Client: The target is a sugar metabolism transcriptional regulator from Pseudomonadota.

Target sequence: MILSELRDYLKTNQRAALIDLSHRFDADPDALRGMLDKWVAKGKVEKLPQGSPCGGGCCKCDPATTEIYEWVG

Starting antibody Fv: VH: QVQLQQWGAGLLKPSETLSLTCAVYGGSLSNSIWSWIRQPPGKGLEWIGEIFDDRDTDYNPSLKSRVTISVDTSKNQFSLKLSSVTAADTAVYYCARTAFSSTGLAISNWGQGTLVTVSS VL: DVVMTQSPLSLPVTPGEPASISCRSSQSLLSSNGRTLLDWYLQKPGQSPQLLIYLASKRASGVPDRFSGSGSGTDFTLKISRVEAEDVGVYYCMQSHVLPLTFGQGTKVEIK

The predicted pose of the binder on its target:
Amino acid sequence: MILSELRDYLKTNQRAALIDLSHRFDADPDALRGMLDKWVAKGKVEKLPQGSPCGGGCCKCDPATTEIYEWVG
Amino acid sequence: QVQLQQWGAGLLKPSETLSLTCAVYGGSLSNSIWSWIRQPPGKGLEWIGEIFDDRDTDYNPSLKSRVTISVDTSKNQFSLKLSSVTAADTAVYYCARTAFSSTGLAISNWGQGTLVTVSS
Amino acid sequence: DVVMTQSPLSLPVTPGEPASISCRSSQSLLSSNGRTLLDWYLQKPGQSPQLLIYLASKRASGVPDRFSGSGSGTDFTLKISRVEAEDVGVYYCMQSHVLPLTFGQGTKVEIK
Repeated sequence: MILSELRDYLKTNQRAALIDLSHRFDADPDALRGMLDKWVAKGKVEKLPQGSPCGGGCCKCDPATTEIYEWVG
Repeated sequence: QVQLQQWGAGLLKPSETLSLTCAVYGGSLSNSIWSWIRQPPGKGLEWIGEIFDDRDTDYNPSLKSRVTISVDTSKNQFSLKLSSVTAADTAVYYCARTAFSSTGLAISNWGQGTLVTVSS
Repeated sequence: DVVMTQSPLSLPVTPGEPASISCRSSQSLLSSNGRTLLDWYLQKPGQSPQLLIYLASKRASGVPDRFSGSGSGTDFTLKISRVEAEDVGVYYCMQSHVLPLTFGQGTKVEIK
């Protein structure tokens, strides 16, 4: 089942881009965001600040920049 | 297109165990969250808990010592047991589904509801 | 638990008039992935609840465009631009950001 496999993949790999998850699980990105909402709600996963303001002072934000999720559980 | 049909005993005595079953039509149990929600007569909605991947459960902390949600994959069904019932457990009970789609964690499908009355 | 507070709890309406229902959460419903996990349900008399609005502002399939949702953070609004007789029932907001899932108290909409 994709929901548990998604959790286990992130636990093992520590972080992944949403586009790579979409390809790995052959799943629509919005369906994966729904599953990730569940793991975020359970405190197991967080979305990294991406595409996004540069925390280190270098930055161009591109709205098409890939979302990255990290295992925190 | 997914439809939920539920059943179970509607009248219980105090201390008995509430047992309800929900059958899933037009889809499989996989890739969804299956939940139970209740509504005391004339009152609001209370989430009881949920199950996914046949075994992973989350229960409302207010009920978790008395609640078991389980699946029967061979019958495409999931169930609720609530032990040690009292009059406070009198409610309409709904089975429900969250599909993983662009709708996030919204509940997309609801069963028809089952009134369970606990006599005093 | 996240407390969801609706107002008003009772809303008598005249058909053809607009209606507005407020929902407030005790904490932000914005997920770390930028999604606002607030939904609206309608329970018509004698029926199960049905989804109207998800992610604060998006209409579920088959929901008429007279229904709209708005808001962010902790303050949310459901609007009906012109109430019809079939719109009577109890409206609930629900948050799915934090377990346990929690509902507002409900707003009963009825014809005057």

Consultant: All the structures and binding outcomes we discuss come from a model, and none is a measurement.

Client: I number each chain sequentially, marking heavy and light residues H: and L: and leaving target residues unprefixed. What happens with H:S32Y and H:R55G?

Consultant: Predicted binding is reduced, so the starting design remains the template, our running best. H:32, in CDR-H1, has no steady target contact either way. Glycine at H:55, in CDR-H2, removes a positive charge near the target's R7, and H:D54 gains a salt bridge to R7. However, H:D53 loses its packing and a hydrogen bond with S4, and H:F100 leaves G34. Neither substitution can be blamed individually.

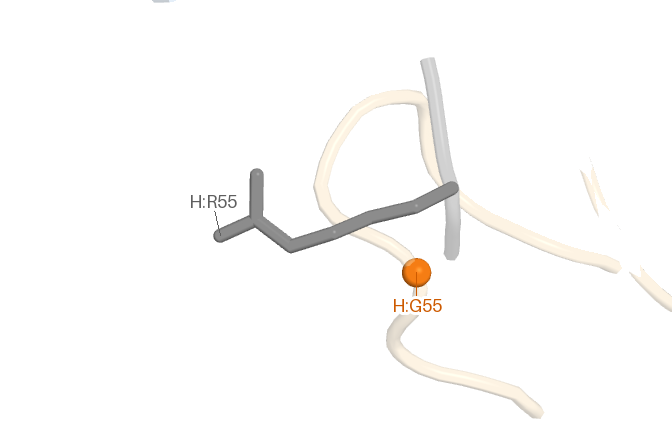
H:R55G is shown with no target residue close enough to draw; in the close-ups, old side chains are gray, new ones orange and target residues blue. Only one of the repeated predictions is pictured each time, with dashes for its possible hydrogen bonds; only those that persist from model to model count as bonds in the text.

Client: What about H:S32Y with H:F52L and L:H97N?

Consultant: This is a far better predicted binder, and it becomes the template. In CDR-H2, phenylalanine at H:52 packs against L3, K38 and W39, whereas leucine keeps only W39. H:32 still has no steady contact, and L:97 only grazes A41 before and after.

Nearby, H:I33 picks up L3, H:E50 gains a salt bridge to K42 and H:D54 gains one to R7, though H:N31 lets go of I2. The smaller leucine may let its neighbours settle against the target's helices, but the credit belongs to the combination.

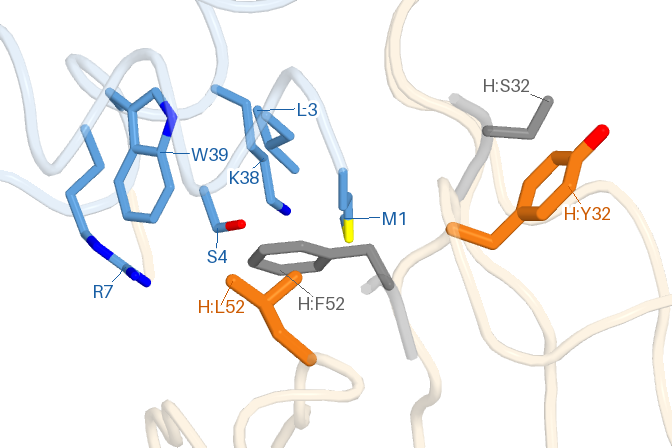
H:F52L and H:S32Y are shown with target residues M1, L3, S4, R7, K38 and W39.

Client: How does L:L99M fare?

Consultant: Predicted binding is essentially unchanged, and the template keeps leucine. Both residues at this CDR-L3 position rest against K42 and form a backbone hydrogen bond with A41, which needs no particular side chain. Methionine adds packing on A41, to no evident benefit.

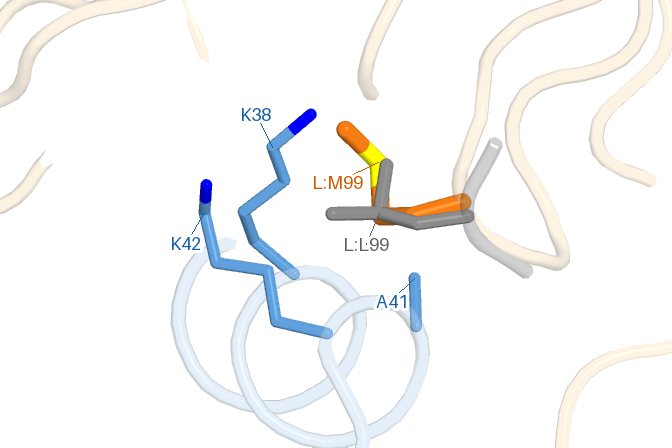
L:L99M is shown with target residues K38, A41 and K42.

Client: And H:R55G alone, on the current template?

Consultant: It comes out ahead in the prediction and is carried forward. Neither arginine nor glycine has a steady target contact here, so contacts do not explain the gain. Removing a positive charge may help the acidic CDR-H2 face R7, or glycine may ease the loop's turn. The same substitution was part of the poorer pair in the first trial, so its effect may depend on the surrounding sequence.

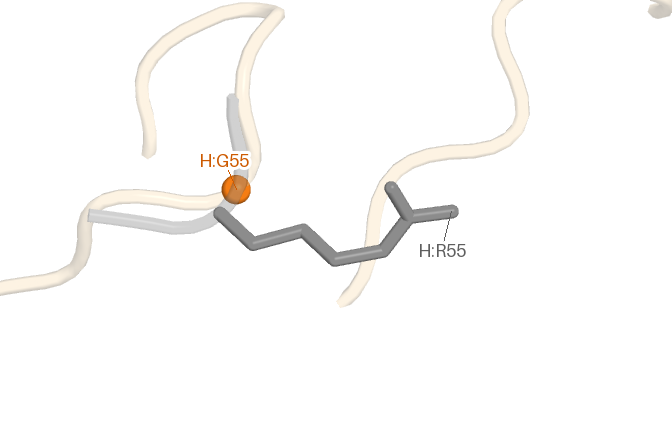
H:R55G is shown with no target residue near enough to be drawn.

Client: What does H:G104T do?

Consultant: It is predicted to be tolerated, with no real gain, and the template stays. This CDR-H3 position has no steady target contact with either residue. The loop apparently has room for a small branched side chain.

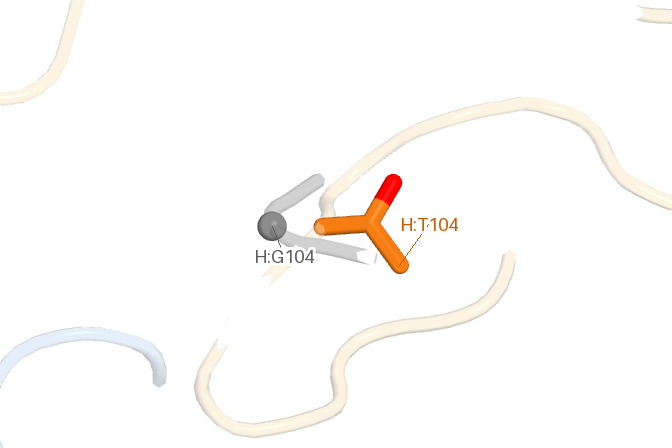
H:G104T is shown with no target residue within drawing range.

Client: Suppose we combine L:S31H and L:V98L?

Consultant: That gives a much poorer predicted binder, which is set aside. Serine at L:31, in CDR-L1, hydrogen-bonds to the target's D37, while histidine merely packs against D37 and V40. L:98 only brushes A41 with either side chain. L:N33 also loses its hydrogen bond to K47, and H:E50 its salt bridge to K42. A small hydroxyl probably fits beside D37 better than a ring does, though the substitutions are not separated.

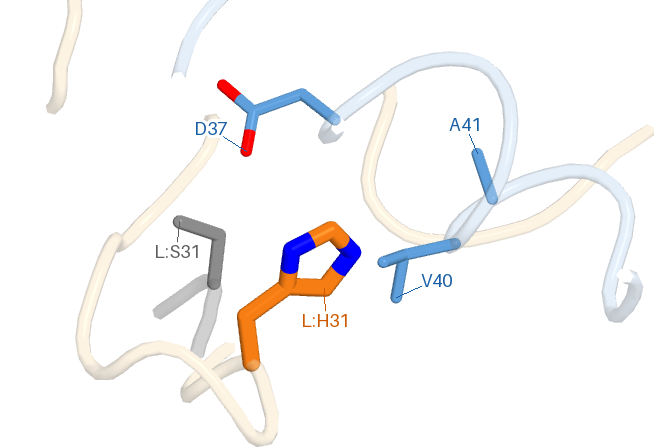
L:S31H is shown with target residues D37, V40 and A41.

Client: What about H:E50D with H:L105V?

Consultant: The pair is predicted to be severely damaging and is dropped. Both substitutions shorten a side chain. Glutamate at H:50 pairs with K38 and K42, but aspartate reaches only K38. In CDR-H3, leucine at H:105 lies against D37 and K38, while valine touches G34 instead. H:D56 and H:D58 form new salt bridges to the lysines without making up the loss. Reach appears to matter at one or both positions, even with the chemistry conserved.

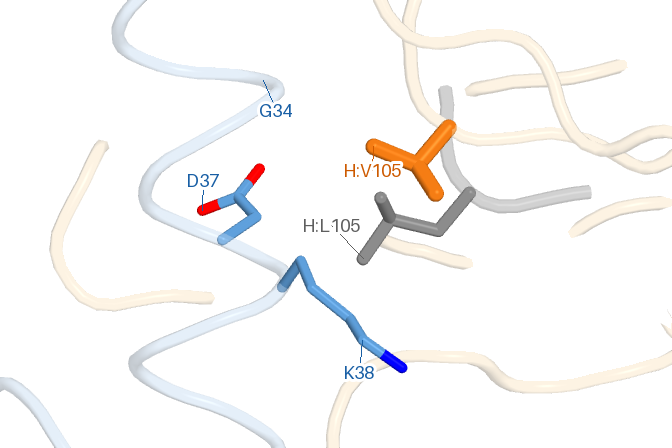
H:L105V is shown with target residues G34, D37 and K38.

Client: How does L:N33R compare?

Consultant: It comes out behind in the prediction, so asparagine stays. This CDR-L1 asparagine hydrogen-bonds to D37 and the backbone of R33 on a target helix, and to K47 and Y69 on the strands. Arginine trades that network for a salt bridge to D37 and packing on D37, V40, K47 and Y69. The bonds from L:S31 to D37 and from H:E50 to K42 also disappear. A compact amide that both donates and accepts hydrogen bonds seems better suited to these mixed charges than a long positive side chain.

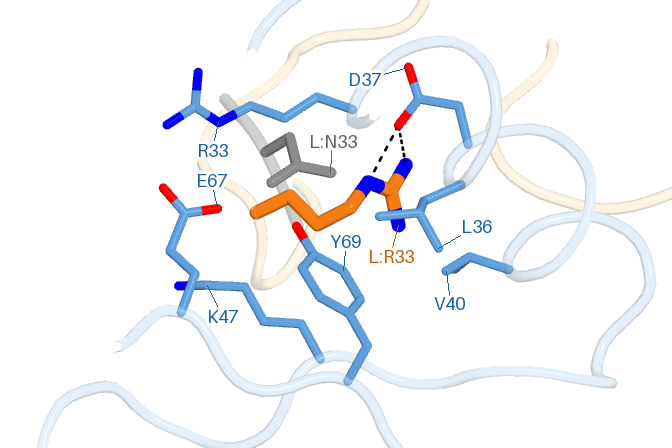
L:N33R is shown with target residues including R33, D37, V40, K47 and Y69.

Client: What happens with H:F100L and H:S101V?

Consultant: Predicted binding is improved, and both enter the template. Phenylalanine at H:100, in CDR-H3, lies against M1, L3 and M35; leucine sits against A31 instead, and H:N31 now touches M1. H:101 has no steady contact as serine or valine. A smaller hydrophobic residue may fit more comfortably, or valine may steady the loop, but the contacts do not settle which.

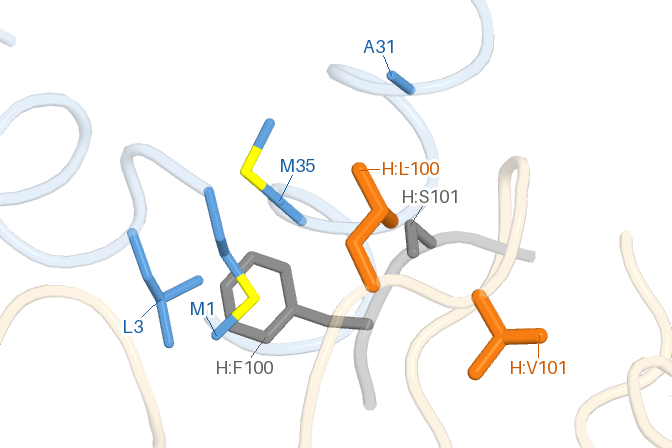
H:F100L and H:S101V are shown with target residues M1, L3, A31 and M35.

Client: And H:D54T, H:T98S and H:T103N together?

Consultant: They fall far behind in the prediction, and none is kept. Aspartate at H:54 forms a salt bridge with R7, whereas threonine barely reaches S4 and R7. In CDR-H3, H:98 loses a faint contact with M1, and H:103 packs against D30 either way. Losing the charge opposite R7 is the likeliest cause, although this trial does not isolate it.

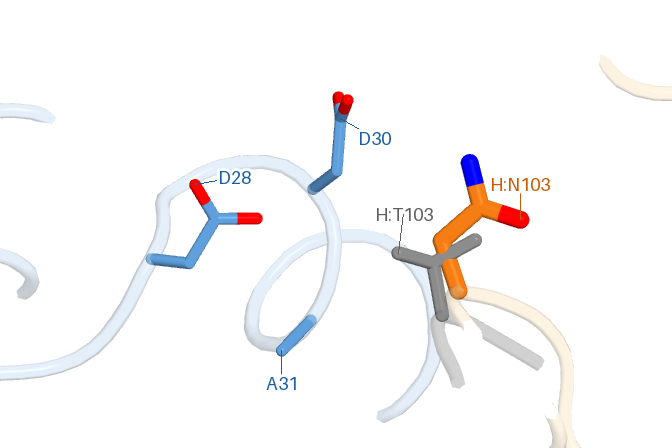
H:T103N is shown with target residues D28, D30 and A31.

Client: What about H:D53L, H:S102G and L:R35W?

Consultant: The set is predicted to be tolerated, but brings no advantage and is not adopted. H:53 and H:102 lack steady contacts before and after. In CDR-L1, arginine at L:35 hydrogen-bonds to the backbone of D30, while tryptophan lies against D30, R33 and G34. Broad packing on the helix may compensate for the lost bond. H:D53 also seems dispensable in this template, perhaps because it has no target partner.

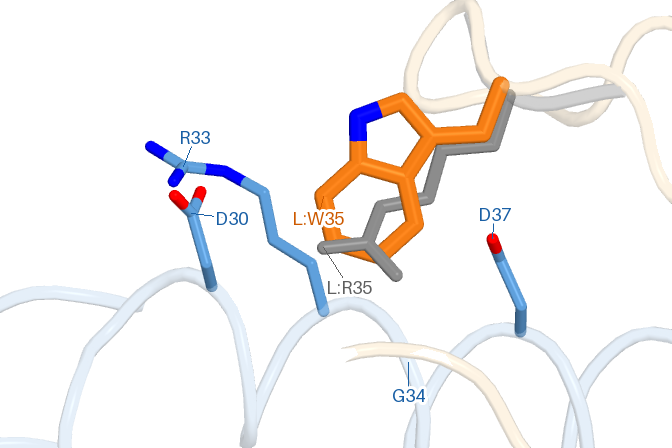
L:R35W is shown with target residues D30, R33, G34 and D37.

Client: How do H:N31K and H:E50Q fare?

Consultant: Predicted binding is sharply reduced, and the template stands. The model cannot place this variant confidently, so its contacts are unknown. In the template, H:N31 touches M1 and H:E50 pairs with K38 and K42. Glutamine keeps the length but removes the charge, while lysine adds a positive charge near the target's N-terminus. Either could be unfavorable against this basic surface.

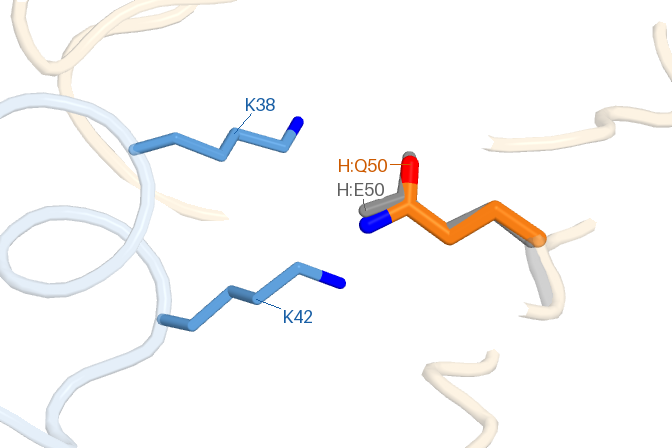
H:E50Q is overlaid on the template's pose with target residues K38 and K42.

Client: What follows from H:L100R with L:L99V?

Consultant: The variant is a far poorer predicted binder and is discarded. It has no reliable modelled pose. In the template, H:L100 packs against A31 and L:L99 against K42. Arginine would bring a charge to a spot that has accepted phenylalanine and leucine, and valine may be too short where leucine and methionine both serve. Either explanation is an inference.

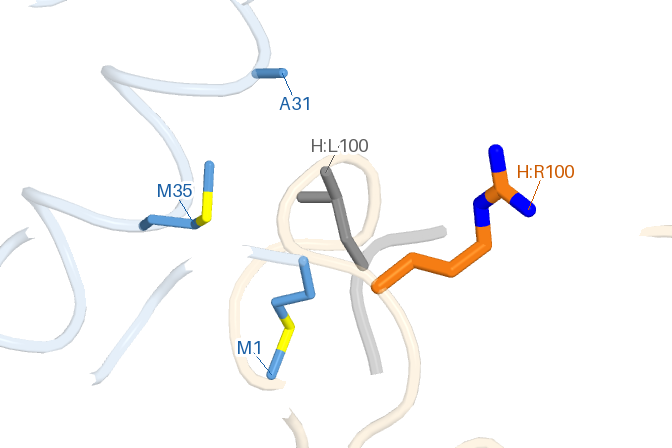
H:L100R is overlaid on the template's pose with target residues M1, A31 and M35.

Client: And H:S102I with L:S31E?

Consultant: These are predicted to be strongly damaging together, so neither is retained. H:102 still makes no steady contact. Glutamate at L:31 gives up the serine's hydrogen bond to D37 and only skims V40, while L:N33 loses its bond to Y69 and its packing on R33. Repulsion from D37 is plausible. Histidine lost the same serine bond, which points to a need for a small donor, though both replacements came with another substitution.

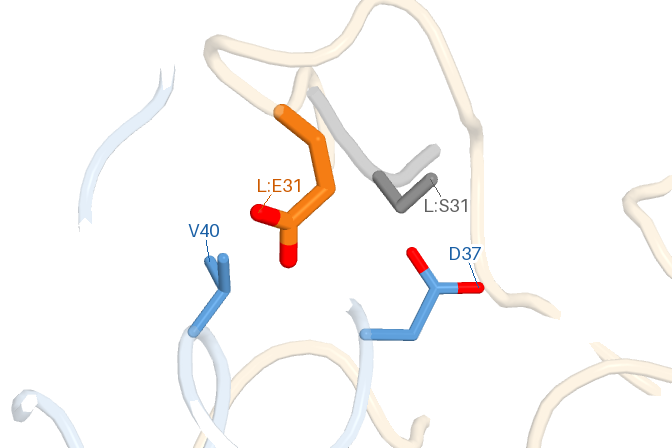
L:S31E is shown with target residues D37 and V40.

Client: What does L:L37I do?

Consultant: Predicted binding stays about level, and leucine remains. In CDR-L1 it packs against the target's D37, which isoleucine scarcely touches. That packing seems to contribute little.

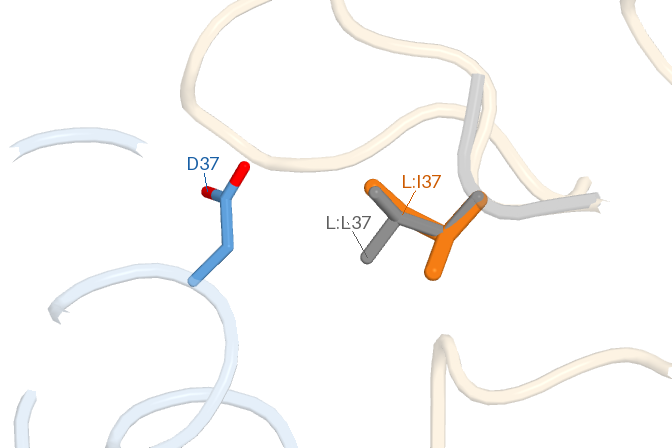
L:L37I is shown with target residue D37.

Client: How about H:I33G?

Consultant: It comes out far behind in the prediction, with no trustworthy pose, and is rejected. In the template, this CDR-H1 isoleucine packs against L3 and K38, linking two target helices. Glycine probably leaves a cavity and may loosen the loop. Here the loss can be assigned to a single substitution.

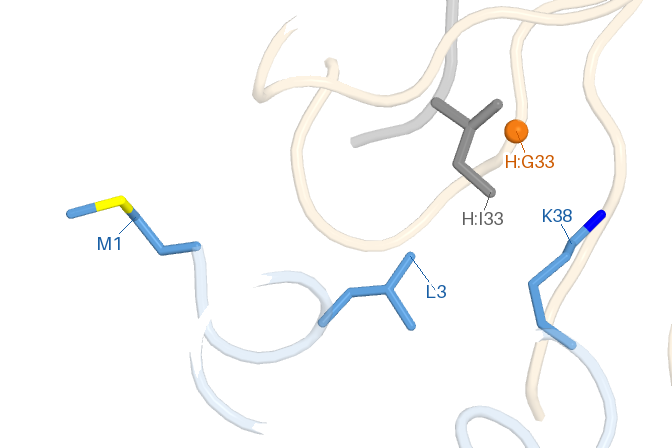
H:I33G is overlaid on the template's pose with target residues M1, L3 and K38.

Client: What about H:Y32I with L:L101Q?

Consultant: Predicted binding is about the same, so the template is kept. H:32 only grazes M1 with either residue. In CDR-L3, glutamine at L:101 hydrogen-bonds to K38, which leucine hardly touches, and H:N31 gains packing on I2 and hydrogen bonds to the backbones of L3 and S4. These additions bring no net gain, perhaps because the polar groups must give up water to form them.

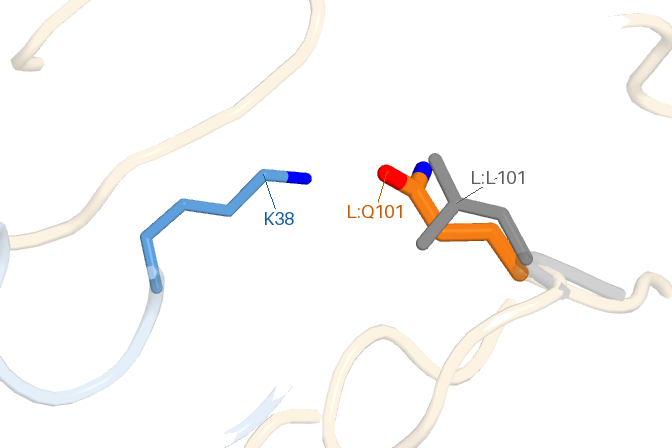
L:L101Q is shown with target residue K38.

Client: Which design is best overall?

Consultant: The template that emerged from the ninth trial, carrying H:S32Y, H:F52L, H:R55G, H:F100L, H:S101V and L:H97N. It is a far better predicted binder than the start, and its interface is modelled with confidence.

Its sequence is: VH: QVQLQQWGAGLLKPSETLSLTCAVYGGSLSNYIWSWIRQPPGKGLEWIGEILDDGDTDYNPSLKSRVTISVDTSKNQFSLKLSSVTAADTAVYYCARTALVSTGLAISNWGQGTLVTVSS VL: DVVMTQSPLSLPVTPGEPASISCRSSQSLLSSNGRTLLDWYLQKPGQSPQLLIYLASKRASGVPDRFSGSGSGTDFTLKISRVEAEDVGVYYCMQSNVLPLTFGQGTKVEIK

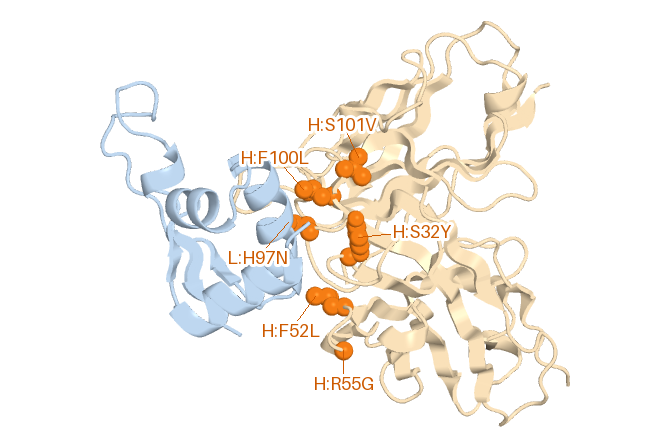
The whole final complex is shown with the target pale blue, the binder pale orange and the side chains that differ from the start as orange spheres.

Client: So what does this target want from a binder?

Consultant: The predictions favor acidic residues in CDR-H2 facing the target's basic ones: a full-length glutamate at H:50 for K38 and K42, aspartates at H:54 and H:56 for R7, and another at H:58 for K42. Beside them, they favor medium-sized hydrophobic side chains: H:I33 against L3 and K38, H:L52 against L3 and W39, H:L100 against A31, and H:L105 against M1, M35 and K38. On the light chain, they favor small polar residues, with L:S31 bonding to D37 and L:N33 linking D37 to K47 and Y69.

Substitutions tested alone give the firmest guidance: keep H:I33 and L:N33, and prefer glycine to arginine at H:55 in this background. The combined trials suggest avoiding shorter side chains at H:50 and H:105, lost charges at H:50 and H:54, a positive charge at H:100, and bulk or acid at L:31. There is some latitude at H:104, L:37 and L:99, but extra contacts alone do not guarantee better predicted binding.